# Fitting a minibinder to an RcnB family protein

How does a small helical protein grip a surface built from strands and proline-rich loops? This site on an RcnB family protein from Phenylobacterium sp. mixes aromatic rings and prolines with charged side chains and backbone groups, so a binder must cover nonpolar surface without stranding polar atoms. Every structure and effect here is computed, and none is measured.

Target: APQHWQAGRSPTVFQSQARFHAGGYRPPQGYYARSWGYGQFLPRTWFARNYWLSDFLDFGLPYPPPGFTWVRVGPDALMIDQYSGRIVQVVRGIFW

Starting binder, 87 residues: MSEKEKLIEYFRRVFSNFDSSKPGKKLSQFKAMMEAWAIIEKAVEEGKLSLDEKYEVYSELYADVFKSSGAKPTSMSFEEYEKLKKQ

Co-folded model of the target and the binder:
Amino acid sequence: APQHWQAGRSPTVFQSQARFHAGGYRPPQGYYARSWGYGQFLPRTWFARNYWLSDFLDFGLPYPPPGFTWVRVGPDALMIDQYSGRIVQVVRGIFW
Amino acid sequence: MSEKEKLIEYFRRVFSNFDSSKPGKKLSQFKAMMEAWAIIEKAVEEGKLSLDEKYEVYSELYADVFKSSGAKPTSMSFEEYEKLKKQ
Repeated sequence: APQHWQAGRSPTVFQSQARFHAGGYRPPQGYYARSWGYGQFLPRTWFARNYWLSDFLDFGLPYPPPGFTWVRVGPDALMIDQYSGRIVQVVRGIFW
Repeated sequence: MSEKEKLIEYFRRVFSNFDSSKPGKKLSQFKAMMEAWAIIEKAVEEGKLSLDEKYEVYSELYADVFKSSGAKPTSMSFEEYEKLKKQ
């Protein structure tokens, strides 16, 4: 496993209890070949504004703190620092 | 205890008392979240938290928020996570 991924000591990953069909999503090139988790930085192309979930409340996601945003990465929603791309929270499997 | 550890422990206590399964509790949780944001940002501004510590405090805060809403955390191995992504 990557050095920053430690079972039991890693940031908690949450599995969504509901799944949403949210059309219009076009994943970044190369998405399926990457694993994103707490402490990593998304490349800028992966958190461009078109991936921001401005409608996060429709998906049951809480308001992000100032300077953070929810972005969609494939089936997942990630809460990131909107300037650096630093991942601080992950919700797996919220989209289909 | 560091400032980071004090804040994590404090917010865990505050947010473990919410029962978001009941109608009307989401508003009081949201107000508590806004207060937590202000406390964290002020601590960063005053130099009591580093940027890395801010990220950790927010990560723990939102884990507490998710747990209080009935979301279930997963202890997922890296291999299990990779398999899930292929679906």

Each mutant is made from the reference, the best design so far, and compared with it.

## The helical face and its flanks

Binder Val65, in helix 3, rests on target Pro62, and loop residue Pro73 on target Thr12 and Phe14. Would V65I with P73A alter predicted binding?

Result: Essentially no, and the reference stays. Ile65 only grazes target Pro62, while Ala73 keeps Phe14. Neither original side chain seems indispensable.

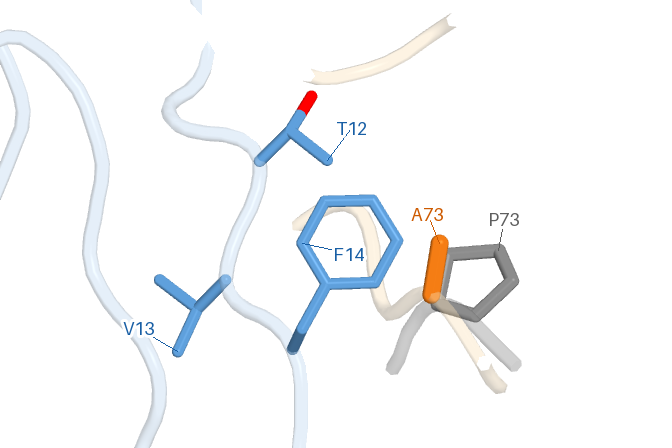
P73A beside target Thr12, Val13 and Phe14, with the old side chain gray, the new one orange and target residues blue. The close-ups each come from a single predicted structure, whose polar contacts are dashed; the text follows the consensus of the predictions, so the two can differ.

Binder Trp37, in helix 2, covers target Tyr63 through Pro66. Tyr62, in helix 3, contacts target Pro62, Tyr63, Pro65, Met79 and Gln89 and hydrogen-bonds to the Tyr63 backbone. What happens with W37L and Y62L?

Result: Binding probably deteriorates sharply, and no reliable complex emerges. Flat aromatic rings stack well on prolines, which leucines may cover poorly.

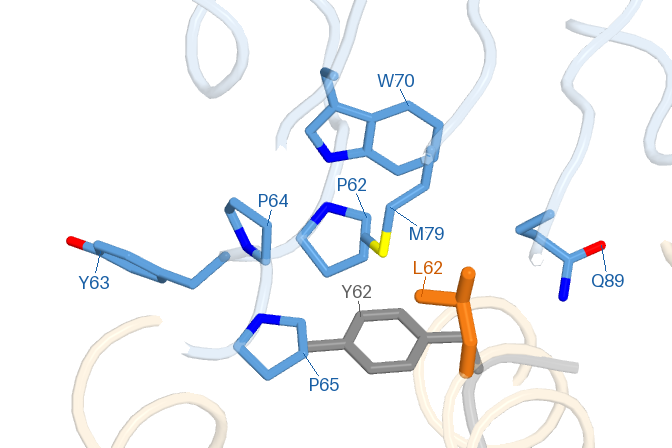
Y62L near target Pro62 through Pro65, Met79 and Gln89.

Binder Phe30 touches target Tyr63, the Glu56 backbone bonds to target Tyr38, and Tyr58 lies against target Pro65 and Phe68. Which way does predicted affinity move with F30W, E56P and Y58R?

Result: Far downward, with no trustworthy placement. Proline may distort helix 3, and arginine puts charge on a nonpolar patch, but the causes cannot be separated.

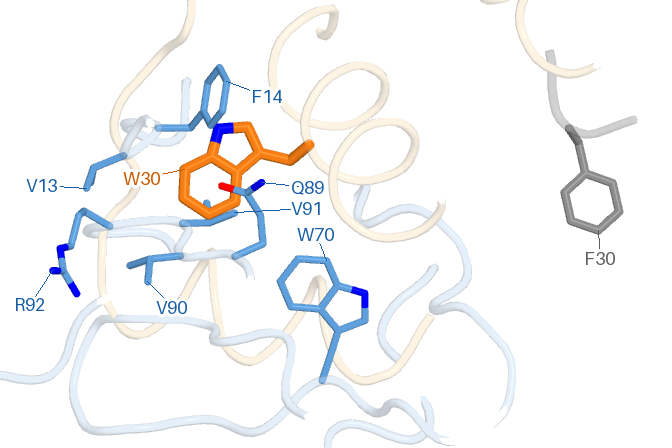
F30W, laid onto the reference pose, with target Phe14, Trp70 and Gln89.

Binder Asp52, in helix 3, forms a salt bridge with target Arg86; Leu84, in helix 4, has no lasting contact. Would D52R with L84H alter predicted binding?

Result: Yes, it is much weaker, and the binder's position becomes uncertain. Replacing an attractive charge pair with two arginines is a plausible cause.

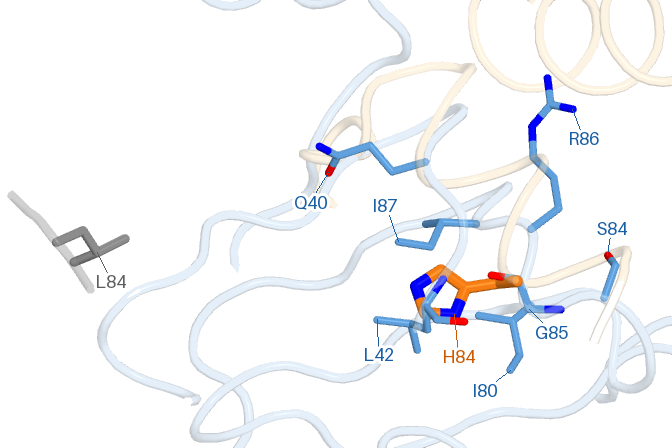
L84H, laid onto the reference pose, with target Ser84, Gly85 and Arg86.

## Helix 3 and its neighbors

Neither binder Met34, in helix 2, nor Glu60, in helix 3, holds a steady target contact. What happens with M34F and E60N?

Result: Binding probably improves, and this mutant becomes the reference. The binder shifts, and Asn60 hydrogen-bonds to target Ser10, which may suit a short, neutral amide. Phe34 makes no steady contact but could contribute indirectly.

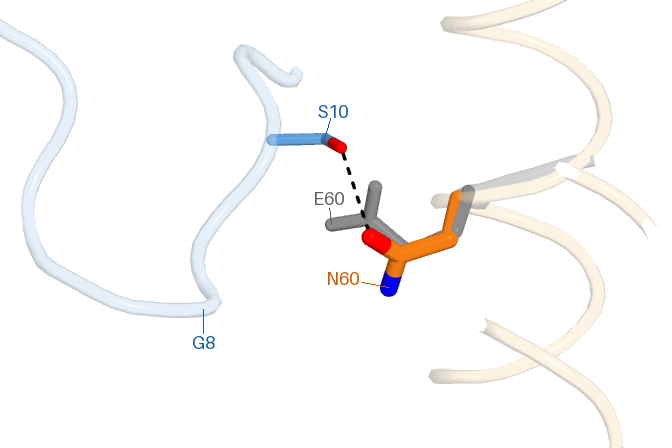
E60N with target Gly8 and Ser10.

Binder Tyr62 still spans the target's prolines, Ala63 touches target Phe14, and Tyr81 now has no stable partner. Where does predicted affinity go with Y62I, A63N and Y81D?

Result: Steeply downward. The binder moves, Asn63 bonds to target Gln89, and Asp81 pairs with target Arg92. Yet Ile62 retains only Met79 and Gln89, and the bonds to target Ser10 and Gln15 disappear. The new polar links apparently cannot repay those losses.

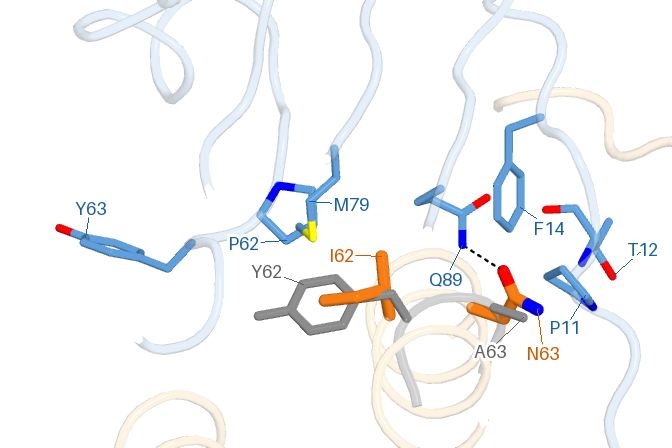
Y62I and A63N among target Phe14, Pro62, Tyr63, Met79 and Gln89.

Would Y62K, replacing that same binder ring, and E79Y, at a helix 4 position without steady contact, alter predicted binding?

Result: Yes, it is far weaker, with no convincing complex. Lysine probably fits badly where a ring covered prolines and methionine.

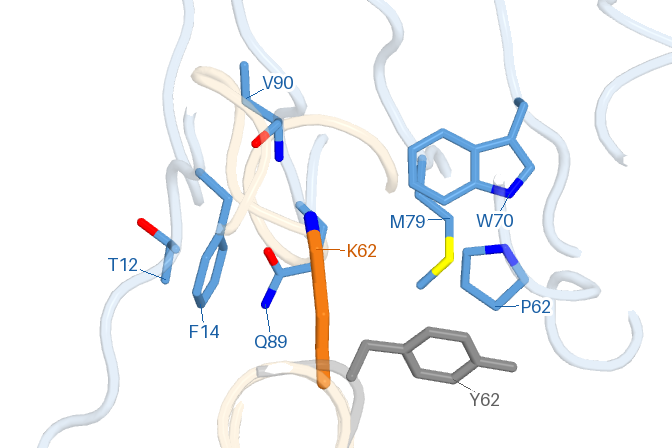
Y62K, laid onto the reference pose, with target Pro62, Trp70, Met79 and Gln89.

Binder Ser69, ending helix 3, brushes target Gln17. In the next loop, Ala71 grazes target Phe14 and Gln17, and Ser75 has no regular partner. What happens with S69L, A71F and S75E?

Result: Binding probably improves, making this the reference. Leu69 reaches target Pro62 and bonds through its backbone to Gln17; Phe71 lies against Phe14, Ser16 and Gln17; Glu75 just brushes Pro11. The larger nonpolar groups likely cover surface that was left open.

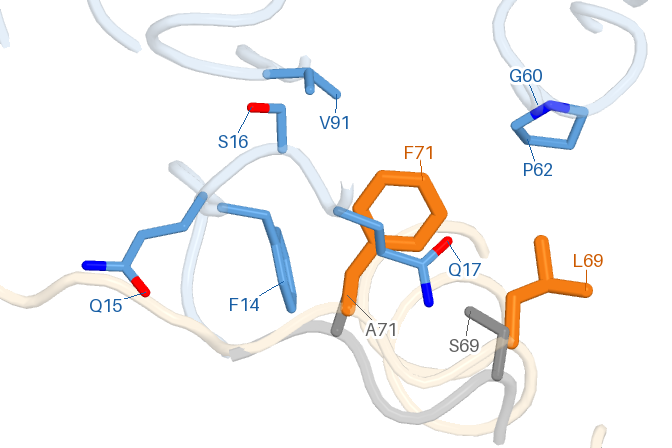
A71F and S69L beside target Phe14, Ser16, Gln17 and Pro62.

## The aromatic contacts and the binder's loop

Binder Met33 grazes target Tyr63, Tyr62 now also reaches target Pro64, and Lys67 touches target Pro11 and Phe14. Which way does predicted affinity move with M33A, Y62W and K67V?

Result: Far downward. Trp62 keeps the backbone hydrogen bond but loses target Pro62 and Gln89. The binder shifts, and its Trp37 leaves target Tyr63, Pro64 and Pro65. The larger ring may disturb neighboring packing, though the other changes could too.

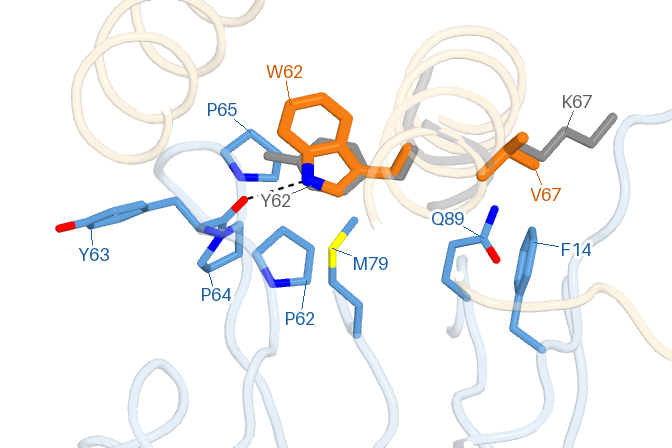
Y62W and K67V with target Phe14, Pro62 through Pro65, Met79 and Gln89.

Binder Phe66 nestles among target Phe14, Pro62, Trp70, Gln89 and Val91. Lys72 pairs backbones with target Gln15, and Glu75 brushes target Pro11. Would F66R, K72Q and E75K alter predicted binding?

Result: Yes, it is much weaker, and no dependable pose remains. Burying arginine in a largely nonpolar pocket is the likeliest problem.

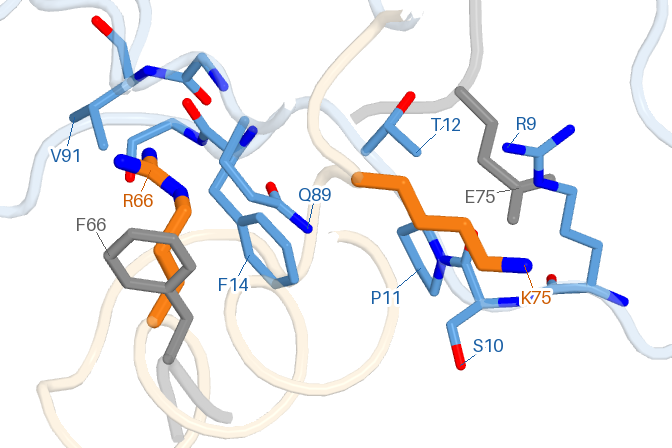
F66R and E75K, laid onto the reference pose, with target Pro11, Phe14, Gln89 and Val91.

Binder Lys54 leans on target Phe68, Phe71 covers target Phe14, Ser16 and Gln17, and Tyr81 grazes target Pro2. What happens with K54P, F71R and Y81M?

Result: Binding probably deteriorates greatly, with no reliable placement. Proline may disrupt helix 3, and arginine may replace the ring's packing poorly.

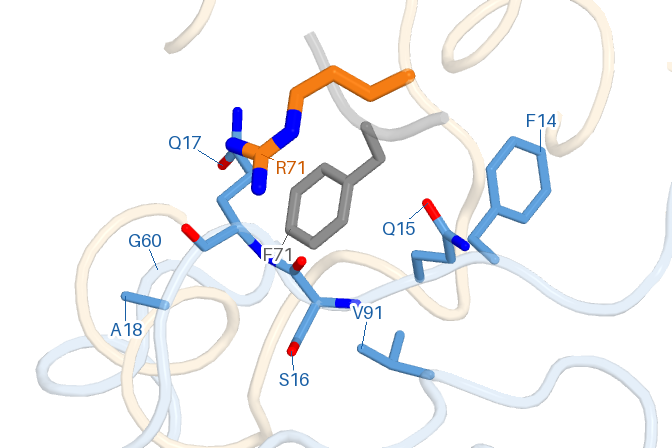
F71R, laid onto the reference pose, with target Phe14, Ser16 and Gln17.

Binder Phe66 fills its pocket, Pro73 touches target Pro11 and Phe14, and Thr74 contacts target Val13 through Gln15, pairing backbones with Val13. Where does predicted affinity go with F66L, P73L and T74I?

Result: It stays about put, as does the reference. Leu66 keeps the pocket contacts except target Trp70, Leu73 touches Thr12 and Phe14, and Ile74 preserves the backbone bond while reaching Arg92. Added packing may offset lost bonds to target Ser10 and Gln89.

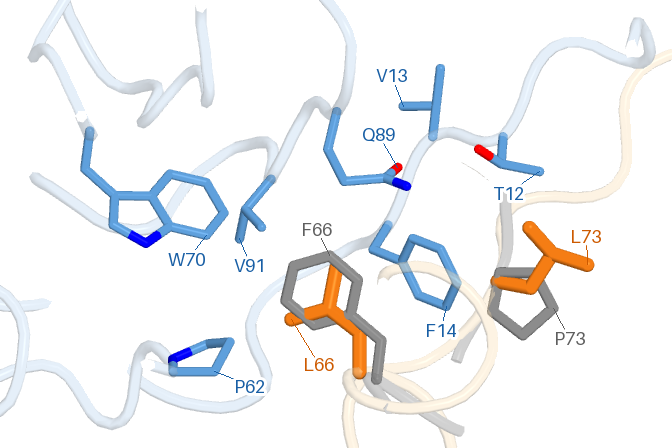
F66L and P73L among target Thr12, Phe14, Pro62, Trp70 and Val91.

Binder Arg12, in helix 1, hydrogen-bonds to target Ser10, and Tyr62 holds the proline-rich stretch. Would R12Y with Y62L alter predicted binding?

Result: Yes, it is weaker. Tyr12 finds no steady partner, and Leu62, like isoleucine earlier, keeps only target Met79 and Gln89. Losing the proline contacts and backbone bond probably matters, as may losing Ser10.

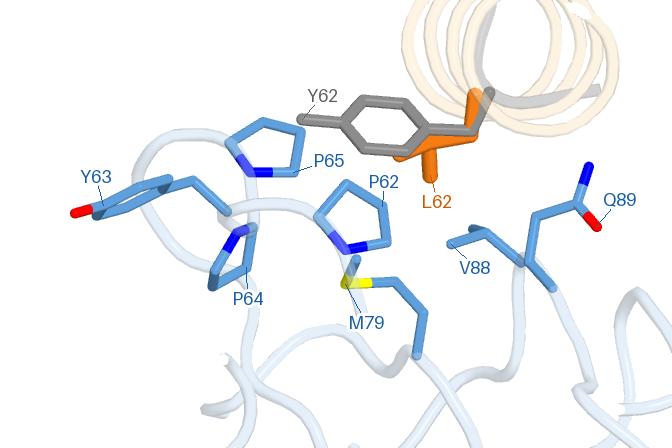
Y62L with target Pro62 through Pro65, Met79 and Gln89.

Binder Met33 skims target Tyr63, and Phe66 sits in the pocket lined by target Trp70 and Val91. What happens with M33F and F66Y?

Result: Binding probably deteriorates sharply. Phe33 settles against target Tyr63, while Tyr66 keeps its neighbors except Val91. These modest differences hardly explain so large a drop; a buried hydroxyl or crowding by Phe33 might.

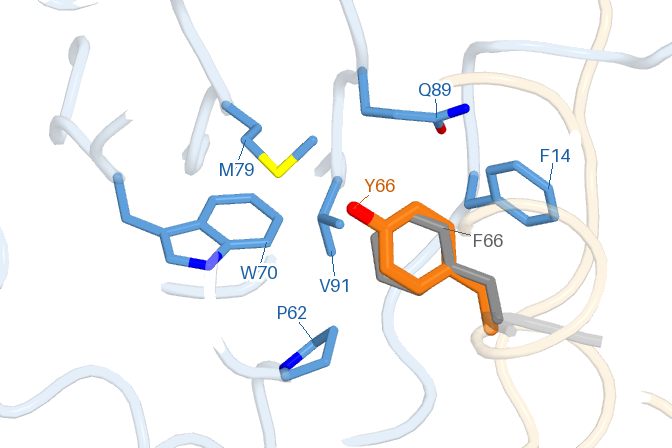
F66Y among target Phe14, Pro62, Trp70, Gln89 and Val91.

## Around target Tyr38 and Arg92

Binder Ser59, in helix 3, touches target Tyr38 and Val88 and hydrogen-bonds to Gln89 and the Val88 backbone. Loop residues Ser77 and Phe78 currently lack steady contacts. Which way does predicted affinity move with S59A, S77E and F78S?

Result: Upward, and this mutant becomes the reference. Ala59 keeps target Tyr38 and its own backbone bond to Gln89, so the hydroxyl appears dispensable. Glu77 lies against target Trp5 and forms a salt bridge with Arg92, a plausible source of the gain. Ser78 stays unengaged.

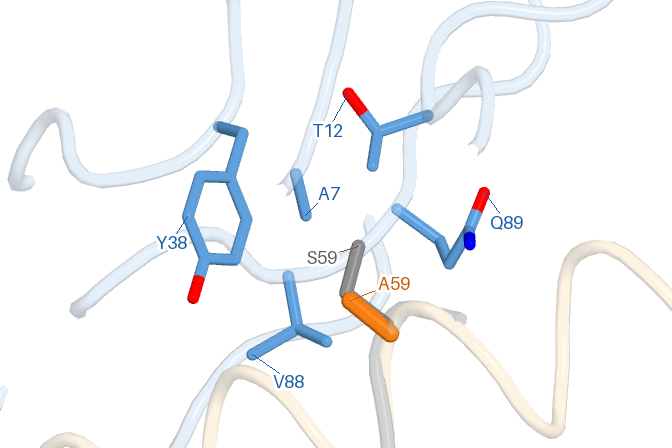
S59A beside target Tyr38, Val88 and Gln89.

Binder Ala59 and Glu77 hold those contacts, and Lys67 touches target Pro11. Would A59R, K67R and E77D alter predicted binding?

Result: Yes, it is weaker. Arg59 reaches target Ser10 and Thr12, but binder Asn60 loses its bond to the target Ala7 backbone. Arg67 only brushes target Trp5, and Asp77 barely reaches Arg92. Aspartate may be too short, and arginine too bulky at 59.

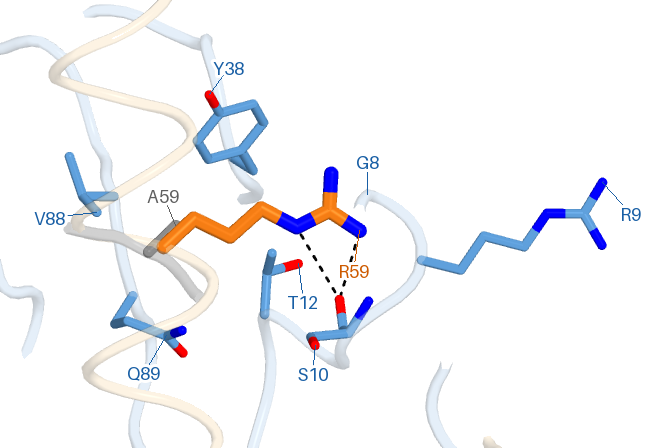
A59R among target Ser10, Thr12, Tyr38 and Gln89.

## What the target asks of a binder

The best design carries M34F, E60N, S69L, A71F, S75E, S59A, S77E and F78S. It is predicted to bind far better than the start, with a confidently modelled interface.

Final binder: MSEKEKLIEYFRRVFSNFDSSKPGKKLSQFKAMFEAWAIIEKAVEEGKLSLDEKYEVYANLYADVFKSLGFKPTEMESEEYEKLKKQ

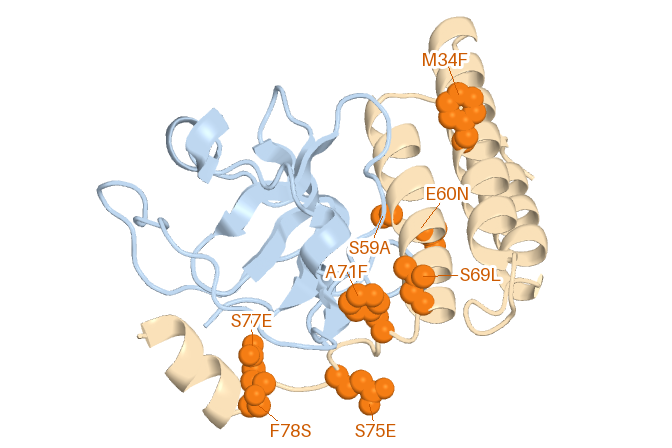
The final complex, with the target pale blue, the binder pale orange and side chains that differ from the start as orange spheres.

Because changes always come in groups, each position's role is an inference. The predictions favor a core of binder aromatics: Trp37 and Tyr62 on the target's proline-rich loop, and Tyr55 and Tyr58 against target Phe68. Tyrosine at 62 combines broad packing with a hydrogen bond, and every mutant replacing it fares worse. Binder position 66 appears to need a nonpolar side chain, phenylalanine or leucine, while Leu69 and Phe71 extend the cover over target Pro62 and Phe14.

Around that core, the predictions favor a small residue at binder position 59, Asn60 facing target Ser10, and the acids Asp52 and Glu77 opposite target Arg86 and Arg92. The binder's loop pairs backbones with target Val13 and Gln15 and tolerates several nonpolar side chains at 73. The models argue against proline in helix 3, positive charge in place of the interface rings or opposite target Arg86, and trading core packing for scattered polar contacts.